Designing a minibinder against a nuclear transport factor 2 family protein

A tryptophan flanked by charged residues is the landmark of this site on a nuclear transport factor 2 family protein. The binder is a helical miniprotein of 63 residues. All structures and effects on binding here are computed, not measured, and reflect how a structure prediction model judges the interface.

Target sequence: MTLAVLLLASSALPAQAATSRAKQRKLADTQMLFSKAMRWGDFEQAWGVVDPKVREQRPLSALELSRYQQVQVSGYSEIGSLGGADGVVVRLMEMRVVNRNTMAERTLRVRERWRWDDAAGQWWLLDGLPDPWQGQ

Starting binder: DAEAKRIVGRFVAKFPELVRRDGAAMEAQYRRELREVLRAVKDRHPISEATRRELQRQVEALQ

Backbone model:
Amino acid sequence: MTLAVLLLASSALPAQAATSRAKQRKLADTQMLFSKAMRWGDFEQAWGVVDPKVREQRPLSALELSRYQQVQVSGYSEIGSLGGADGVVVRLMEMRVVNRNTMAERTLRVRERWRWDDAAGQWWLLDGLPDPWQGQ
Amino acid sequence: DAEAKRIVGRFVAKFPELVRRDGAAMEAQYRRELREVLRAVKDRHPISEATRRELQRQVEALQ
Repeated sequence: MTLAVLLLASSALPAQAATSRAKQRKLADTQMLFSKAMRWGDFEQAWGVVDPKVREQRPLSALELSRYQQVQVSGYSEIGSLGGADGVVVRLMEMRVVNRNTMAERTLRVRERWRWDDAAGQWWLLDGLPDPWQGQ
Repeated sequence: DAEAKRIVGRFVAKFPELVRRDGAAMEAQYRRELREVLRAVKDRHPISEATRRELQRQVEALQ
């Protein structure tokens, strides 16, 4: 009992489990907010979850933003997830887009990579916004 | 607080555009989604009680 209490007093293990659960909840919340921003067509807001280093290196130009605004995202839903390596979590998404000019519909596969940032207390999307024009 | 207000404010502003685009039949679904957004923002961001109540009012006031 006393030795087990000492090991439990190294509450880093329960705190790590609680921290891991809290990080997982924040991941789910961040991913939900991102998914809604994409589906609601607020690509500037979606851009806000992109890794700040990526945003700084490749800012979202007005031209690129205008290309996102030429589609309607009619669906953006998870179809699977992959185990992460080196702190990177991968989510597989199906994105349905409608070209606003032609009304043509496409279904795309999107791979999201997410990393945890201890300093910011946030999850960041590593690869920028999904490209609704990929394969075109 | 400011980040949470910005996030929720953008969704609140977008709501009438979506209802206009997709029709009144979709309004209830978009209201449910907006409430989910608010919950996620409250979980994701440390916000004051005053801010929490303000954001709740903005979401509930949408028609």

At the start, binder Phe11, Lys14, Phe15 and Leu18 in helix 1 and Tyr30, Glu33 and Leu34 in helix 2 surround target Trp40. Helix 2 continues past target Lys36, Leu33 and Asp29. Each step mutates the template, meaning the best design so far, and is compared with it.

Problem 1. What happens when Arg10→Leu and Arg21→Leu in helix 1 join Val37→Leu in helix 2?

Solution. The variant ranks lower, and the template stays. Leu10 still lies against target Gln45 but cannot form arginine's salt bridges to Asp42 and Glu44. Leu21 loses target Gln72, Leu37 trades target Leu33 and Lys36 for Met32, and the binder shifts. Lost charge pairing is a plausible cause, though no mutation is isolated.

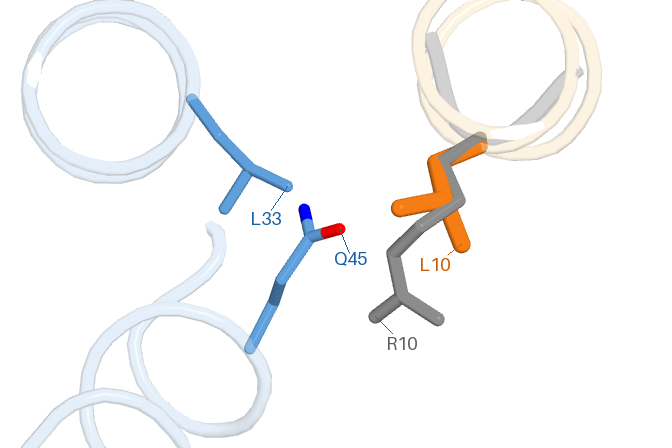
Arg10→Leu near target Leu33 and Gln45, with the old binder overlaid on the new pose, the old side chain gray, the new one orange and target residues blue. These views use one predicted model apiece and draw its polar contacts as dashes; the text counts only contacts that most of the models share.

Problem 2. How does Glu3→Tyr, early in helix 1, fare?

Solution. It comes out behind in the prediction and is dropped. Glu3 has no stable partner, and the tyrosine only grazes target Gln122, while binder Glu33 loses its salt bridge to target Lys36. The ring seems to find too little surface to compensate.

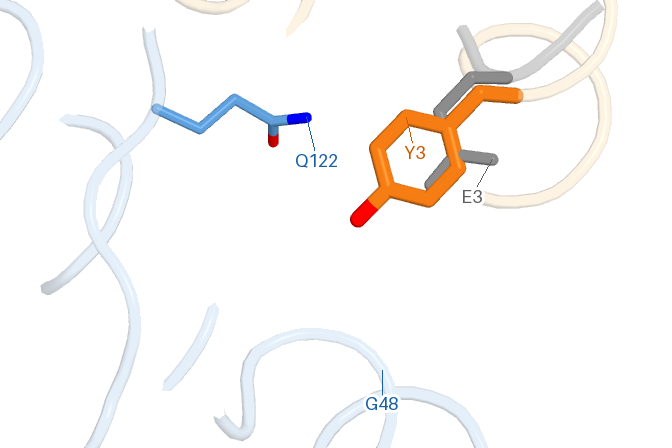
Glu3→Tyr with target Gly48 and Gln122.

Problem 3. What does Ala40→Leu do in helix 2?

Solution. It is expected to reduce affinity, so alanine stays. Leucine keeps alanine's contacts with target Asp29 and Leu33 and adds Met32. Despite new polar contacts elsewhere, binder Val41 leaves target Leu33 and binder Glu33 leaves target Lys36, suggesting that the bulk disturbs how this helix sits.

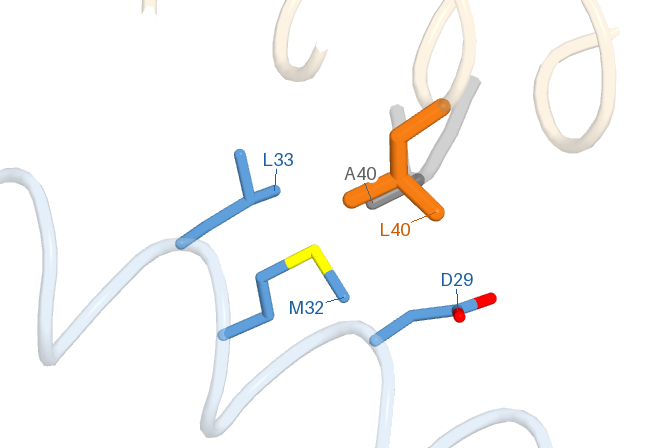
Ala40→Leu with target Asp29, Met32 and Leu33.

Problem 4. Does His45→Met, in the loop after helix 2, matter?

Solution. The ranking is essentially unchanged, and His45 is retained. Neither side chain touches the target consistently, which probably explains the indifference.

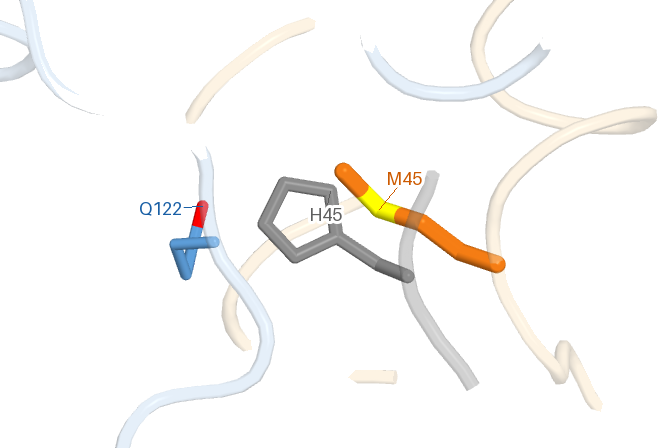
His45→Met with target Gln122.

Problem 5. What follows from Ala40→Ile, a side chain branched close to the backbone?

Solution. The design ranks lower and is set aside. Like leucine, isoleucine adds target Met32 to Asp29 and Leu33. Again binder Val41 loses target Leu33, and binder Glu33 loses its salt bridge to target Lys36. Extra local packing apparently comes at its neighbours' expense.

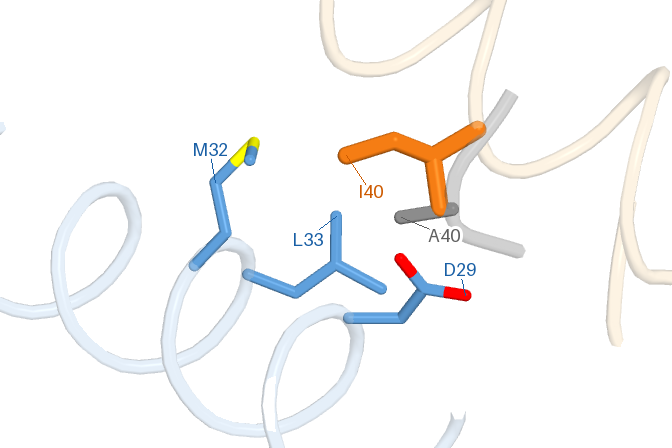
Ala40→Ile with target Asp29, Met32 and Leu33.

Problem 6. How do Phe11→Val and Arg21→Lys in helix 1 fare alongside Glu36→Asp in helix 2?

Solution. They fall far behind in the prediction and are discarded. The variant cannot be placed reliably, so its contacts are unknown. In the template, Phe11 rests against target Lys36, Ala37, Trp40 and Gln45, Arg21 meets target Gln72, and Glu36 meets target Met32. Valine probably cannot fill the ring's space, but all three side chains shorten together.

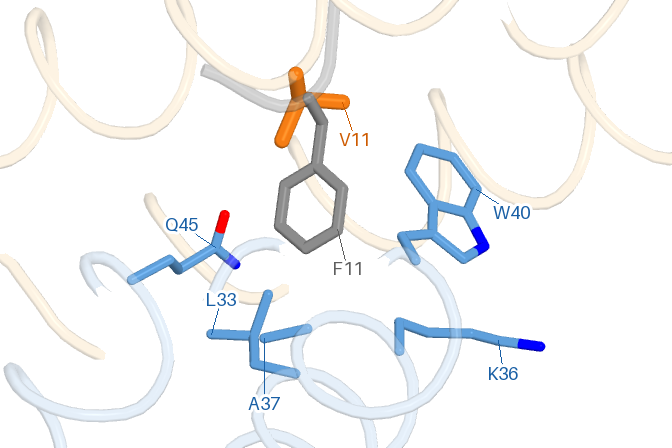
Phe11→Val with target Leu33, Lys36, Ala37, Trp40 and Gln45.

Problem 7. What is the effect of Asp43→Leu, late in helix 2?

Solution. Predicted affinity drops sharply, and Asp43 stays. The aspartate sits near target Asp29, another negative charge, whereas leucine makes no lasting contact. Removing a repulsion would ordinarily help, so the contacts do not explain this result.

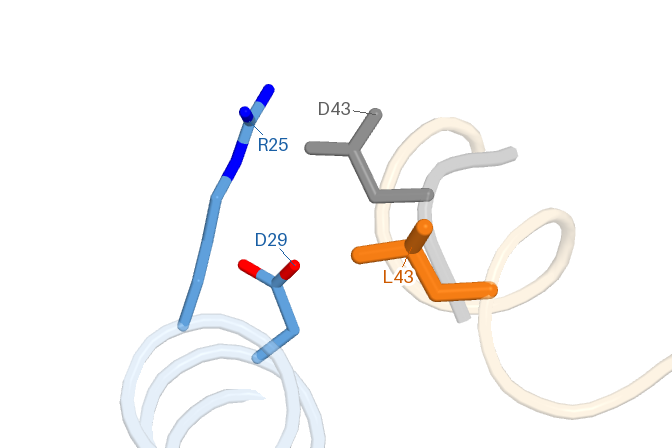
Asp43→Leu with target Arg25 and Asp29.

Problem 8. Where does Arg21→His, at the end of helix 1, rank?

Solution. It is about level with the template, which stands. Arginine touches target Gln72 but lies near the similarly charged Arg100, while histidine merely brushes Arg100. Lost packing and eased repulsion may cancel.

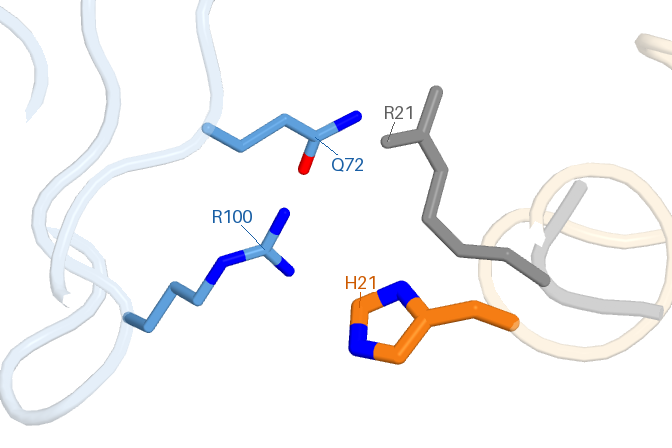
Arg21→His with target Gln72 and Arg100.

Problem 9. What does Arg44→Met do at the end of helix 2?

Solution. It ranks higher and enters the template. Methionine gives up arginine's hydrogen bonds to target Thr30 and Gln122, keeps the packing against Lys26 and Thr30, and adds Asp29 and Leu33. A flexible, uncharged chain plausibly suits a spot between the target's nonpolar Leu33 and positive Lys26.

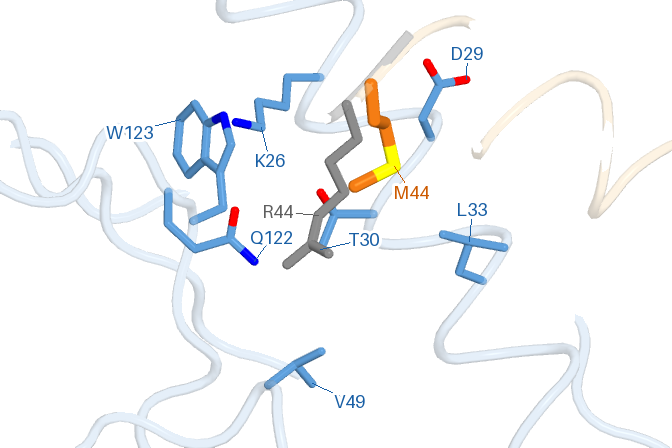
Arg44→Met with target residues including Lys26, Asp29, Thr30, Leu33 and Gln122.

Problem 10. How does Ile7→Trp in helix 1 compare?

Solution. It is expected to enhance affinity and is carried forward with Met44. Isoleucine hardly reaches target Gln45, whereas tryptophan settles against Leu33, Gln45 and Val49. Its broad ring appears to cover a largely nonpolar patch beyond the smaller residue's reach. Binder Arg39 also gains a salt bridge to target Asp29.

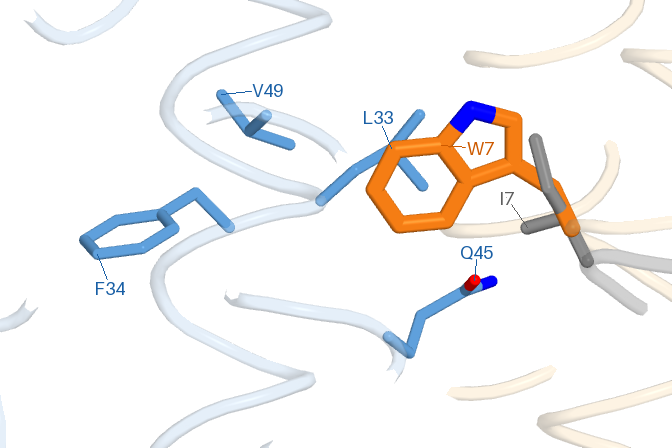
Ile7→Trp with target Leu33, Phe34, Gln45 and Val49.

Problem 11. What comes of Glu3→Tyr, Met44→Arg and Gln58→Ala, one in each helix?

Solution. The combination ranks lower, leaving the template intact. Position 3 moves its hydrogen bond from target Gln122 to Thr30, Arg44 replaces methionine's packing with a salt bridge to target Asp29, and position 58 stays off the interface. The binder shifts, and its Tyr30 loses target Trp40. Tyr3 and Arg44 each trailed in earlier single comparisons, so either may contribute.

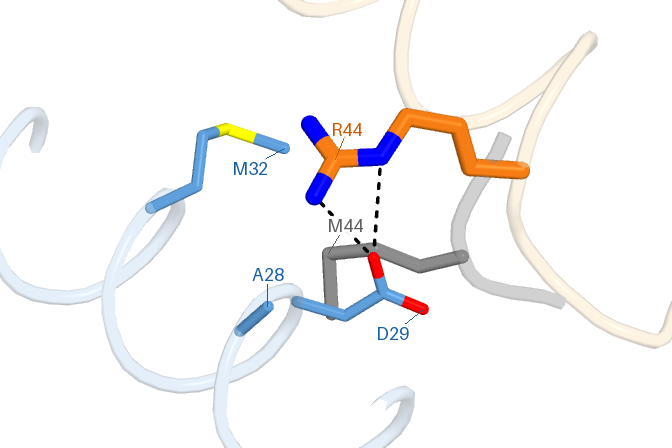
Met44→Arg with target Ala28, Asp29 and Met32, the old binder overlaid on the new pose.

Problem 12. How does the template respond to Ala40→His?

Solution. It ranks far lower, so the mutation is not kept. Histidine hydrogen-bonds to target Asp29 and lies against Asp29 and Met32, but lacks alanine's contact with Leu33. Binder Arg39 and Asp43 both lose target Asp29, suggesting that the ring competes with them in this setting.

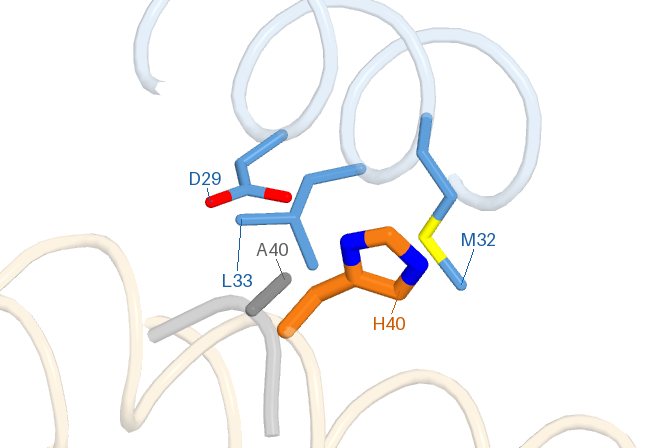
Ala40→His with target Asp29, Met32 and Leu33.

Problem 13. What happens when Glu33→Asp shortens an acidic side chain in helix 2?

Solution. Predicted affinity is much the same, and Glu33 remains. Aspartate preserves the packing against target Lys36 and Trp40 and the hydrogen bond to Trp40, while the salt bridge switches from Arg39 to Lys36. With both positive partners nearby, either length seems workable.

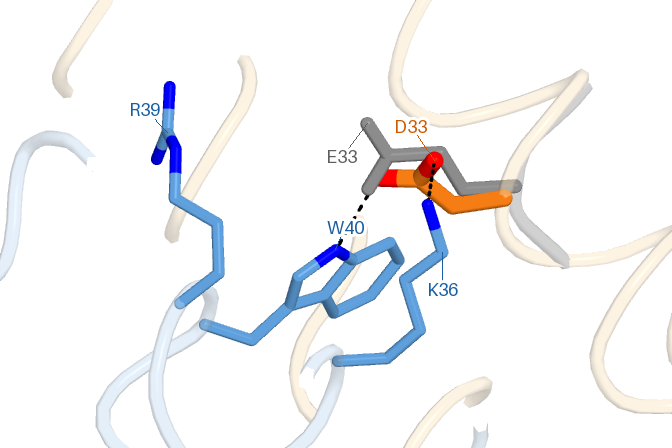
Glu33→Asp with target Lys36, Arg39 and Trp40.

Problem 14. What do Glu33→Pro, Glu36→Asp and Arg39→Lys do together in helix 2?

Solution. They are expected to reduce affinity greatly and are rejected. No dependable binding arrangement emerges. In the template, these residues form salt bridges to target Arg39, Lys36 and Asp29, respectively. Proline is a likely culprit because it disrupts helices and removes the acid that bonds to target Trp40, but its share cannot be separated.

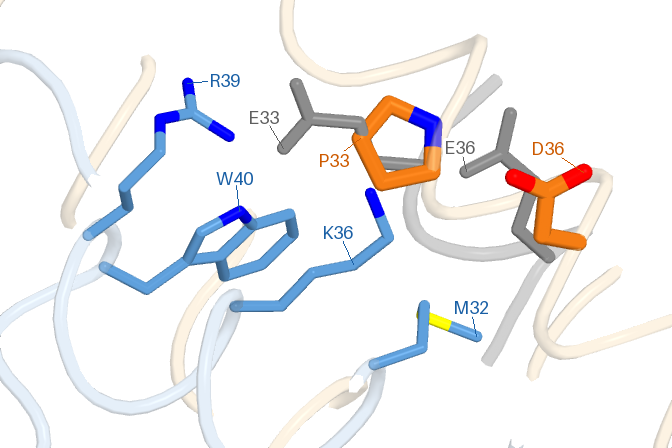
Glu33→Pro and Glu36→Asp with target Met32, Lys36, Arg39 and Trp40, the variant overlaid on the earlier pose.

Problem 15. How do Ala40→His and Met44→Arg in helix 2 fare with Val59→Ile in helix 3?

Solution. They come out ahead in the prediction, and all three join the template. His40 keeps alanine's contacts with target Asp29 and Leu33 while adding Met32. Arg44 gives up much of methionine's packing but forms a salt bridge to target Asp29 and a backbone hydrogen bond with target Arg25, despite their like charges. Neither residue at position 59 holds a target contact.

Elsewhere, binder Glu3 pairs with target Lys26 and binder Arg21 bonds to target Gln69, though binder Arg39 loses its salt bridge. His40 and Arg44 each trailed in single comparisons, so the gain probably depends on the combination, and a role for Ile59 cannot be excluded.

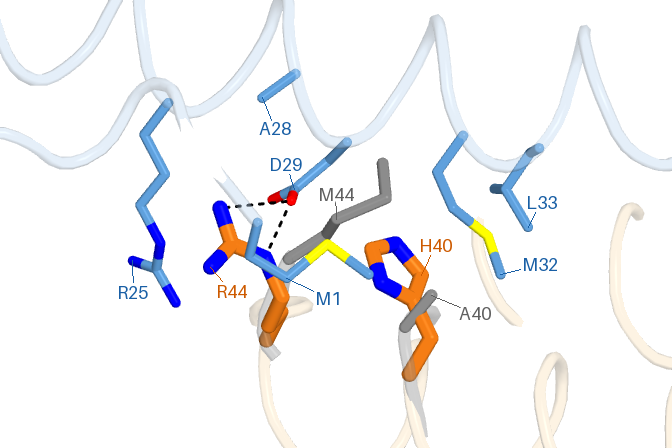
Met44→Arg and Ala40→His with target residues including Arg25, Asp29, Met32 and Leu33, the old binder overlaid on the new pose.

Problem 16. What does Trp7→Ile do in this template?

Solution. It ranks far lower, so Trp7 stays. Packing against target Leu33, Gln45 and Val49 gives way to glancing contact with Asp29 and Met32. Binder Glu3 and Arg10 lose their salt bridges, although binder Lys14 gains one with target Asp42. The tryptophan appears both to cover its patch and to position helix 1.

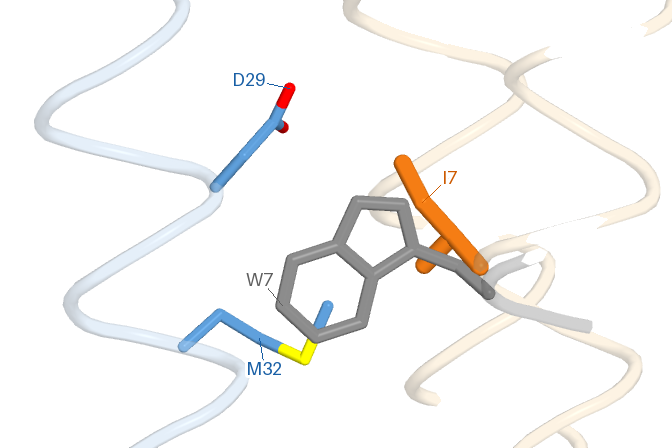
Trp7→Ile with target Asp29 and Met32, the old binder overlaid on the new pose.

The best design overall comes from step 15. It differs from the start by Ile7→Trp, Ala40→His and Val59→Ile, ranks far higher, and has a confidently predicted interface.

Final binder: DAEAKRWVGRFVAKFPELVRRDGAAMEAQYRRELREVLRHVKDRHPISEATRRELQRQIEALQ

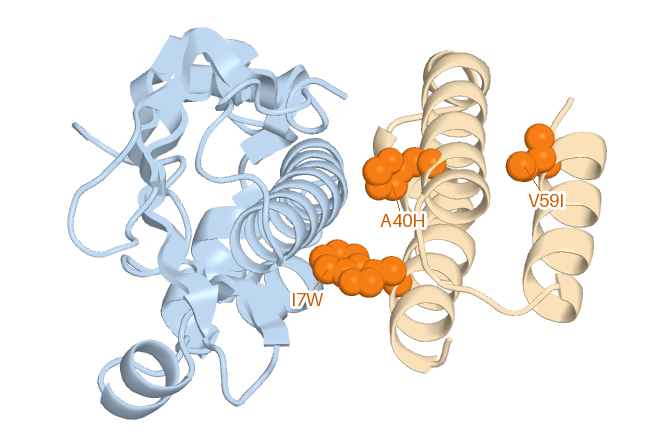
The final complex, with the target pale blue, the binder pale orange and the side chains changed by Ile7→Trp, Ala40→His and Val59→Ile as orange spheres.

The predictions favor a binder that surrounds target Trp40 with aromatic and aliphatic side chains, here Phe11, Phe15, Leu18, Tyr30 and Leu34, although none was changed alone. The clearest individual preference is for tryptophan at binder position 7, against target Leu33, Gln45 and Val49. Around this core, the favored designs match charges: binder Arg10 faces target Asp42 and Glu44, and either acid at binder position 33 engages target Trp40 and a positive neighbour.

Binder positions 40 and 44 are best chosen together. With Ala40, the predictions prefer Met44, while His40 is favored only alongside Arg44 and Ile59. They disfavor enlarging position 40 alone, tyrosine at 3, leucine at 43 and isoleucine at 7, as well as the combinations that remove Arg10's charge, shrink Phe11 or put proline at 33.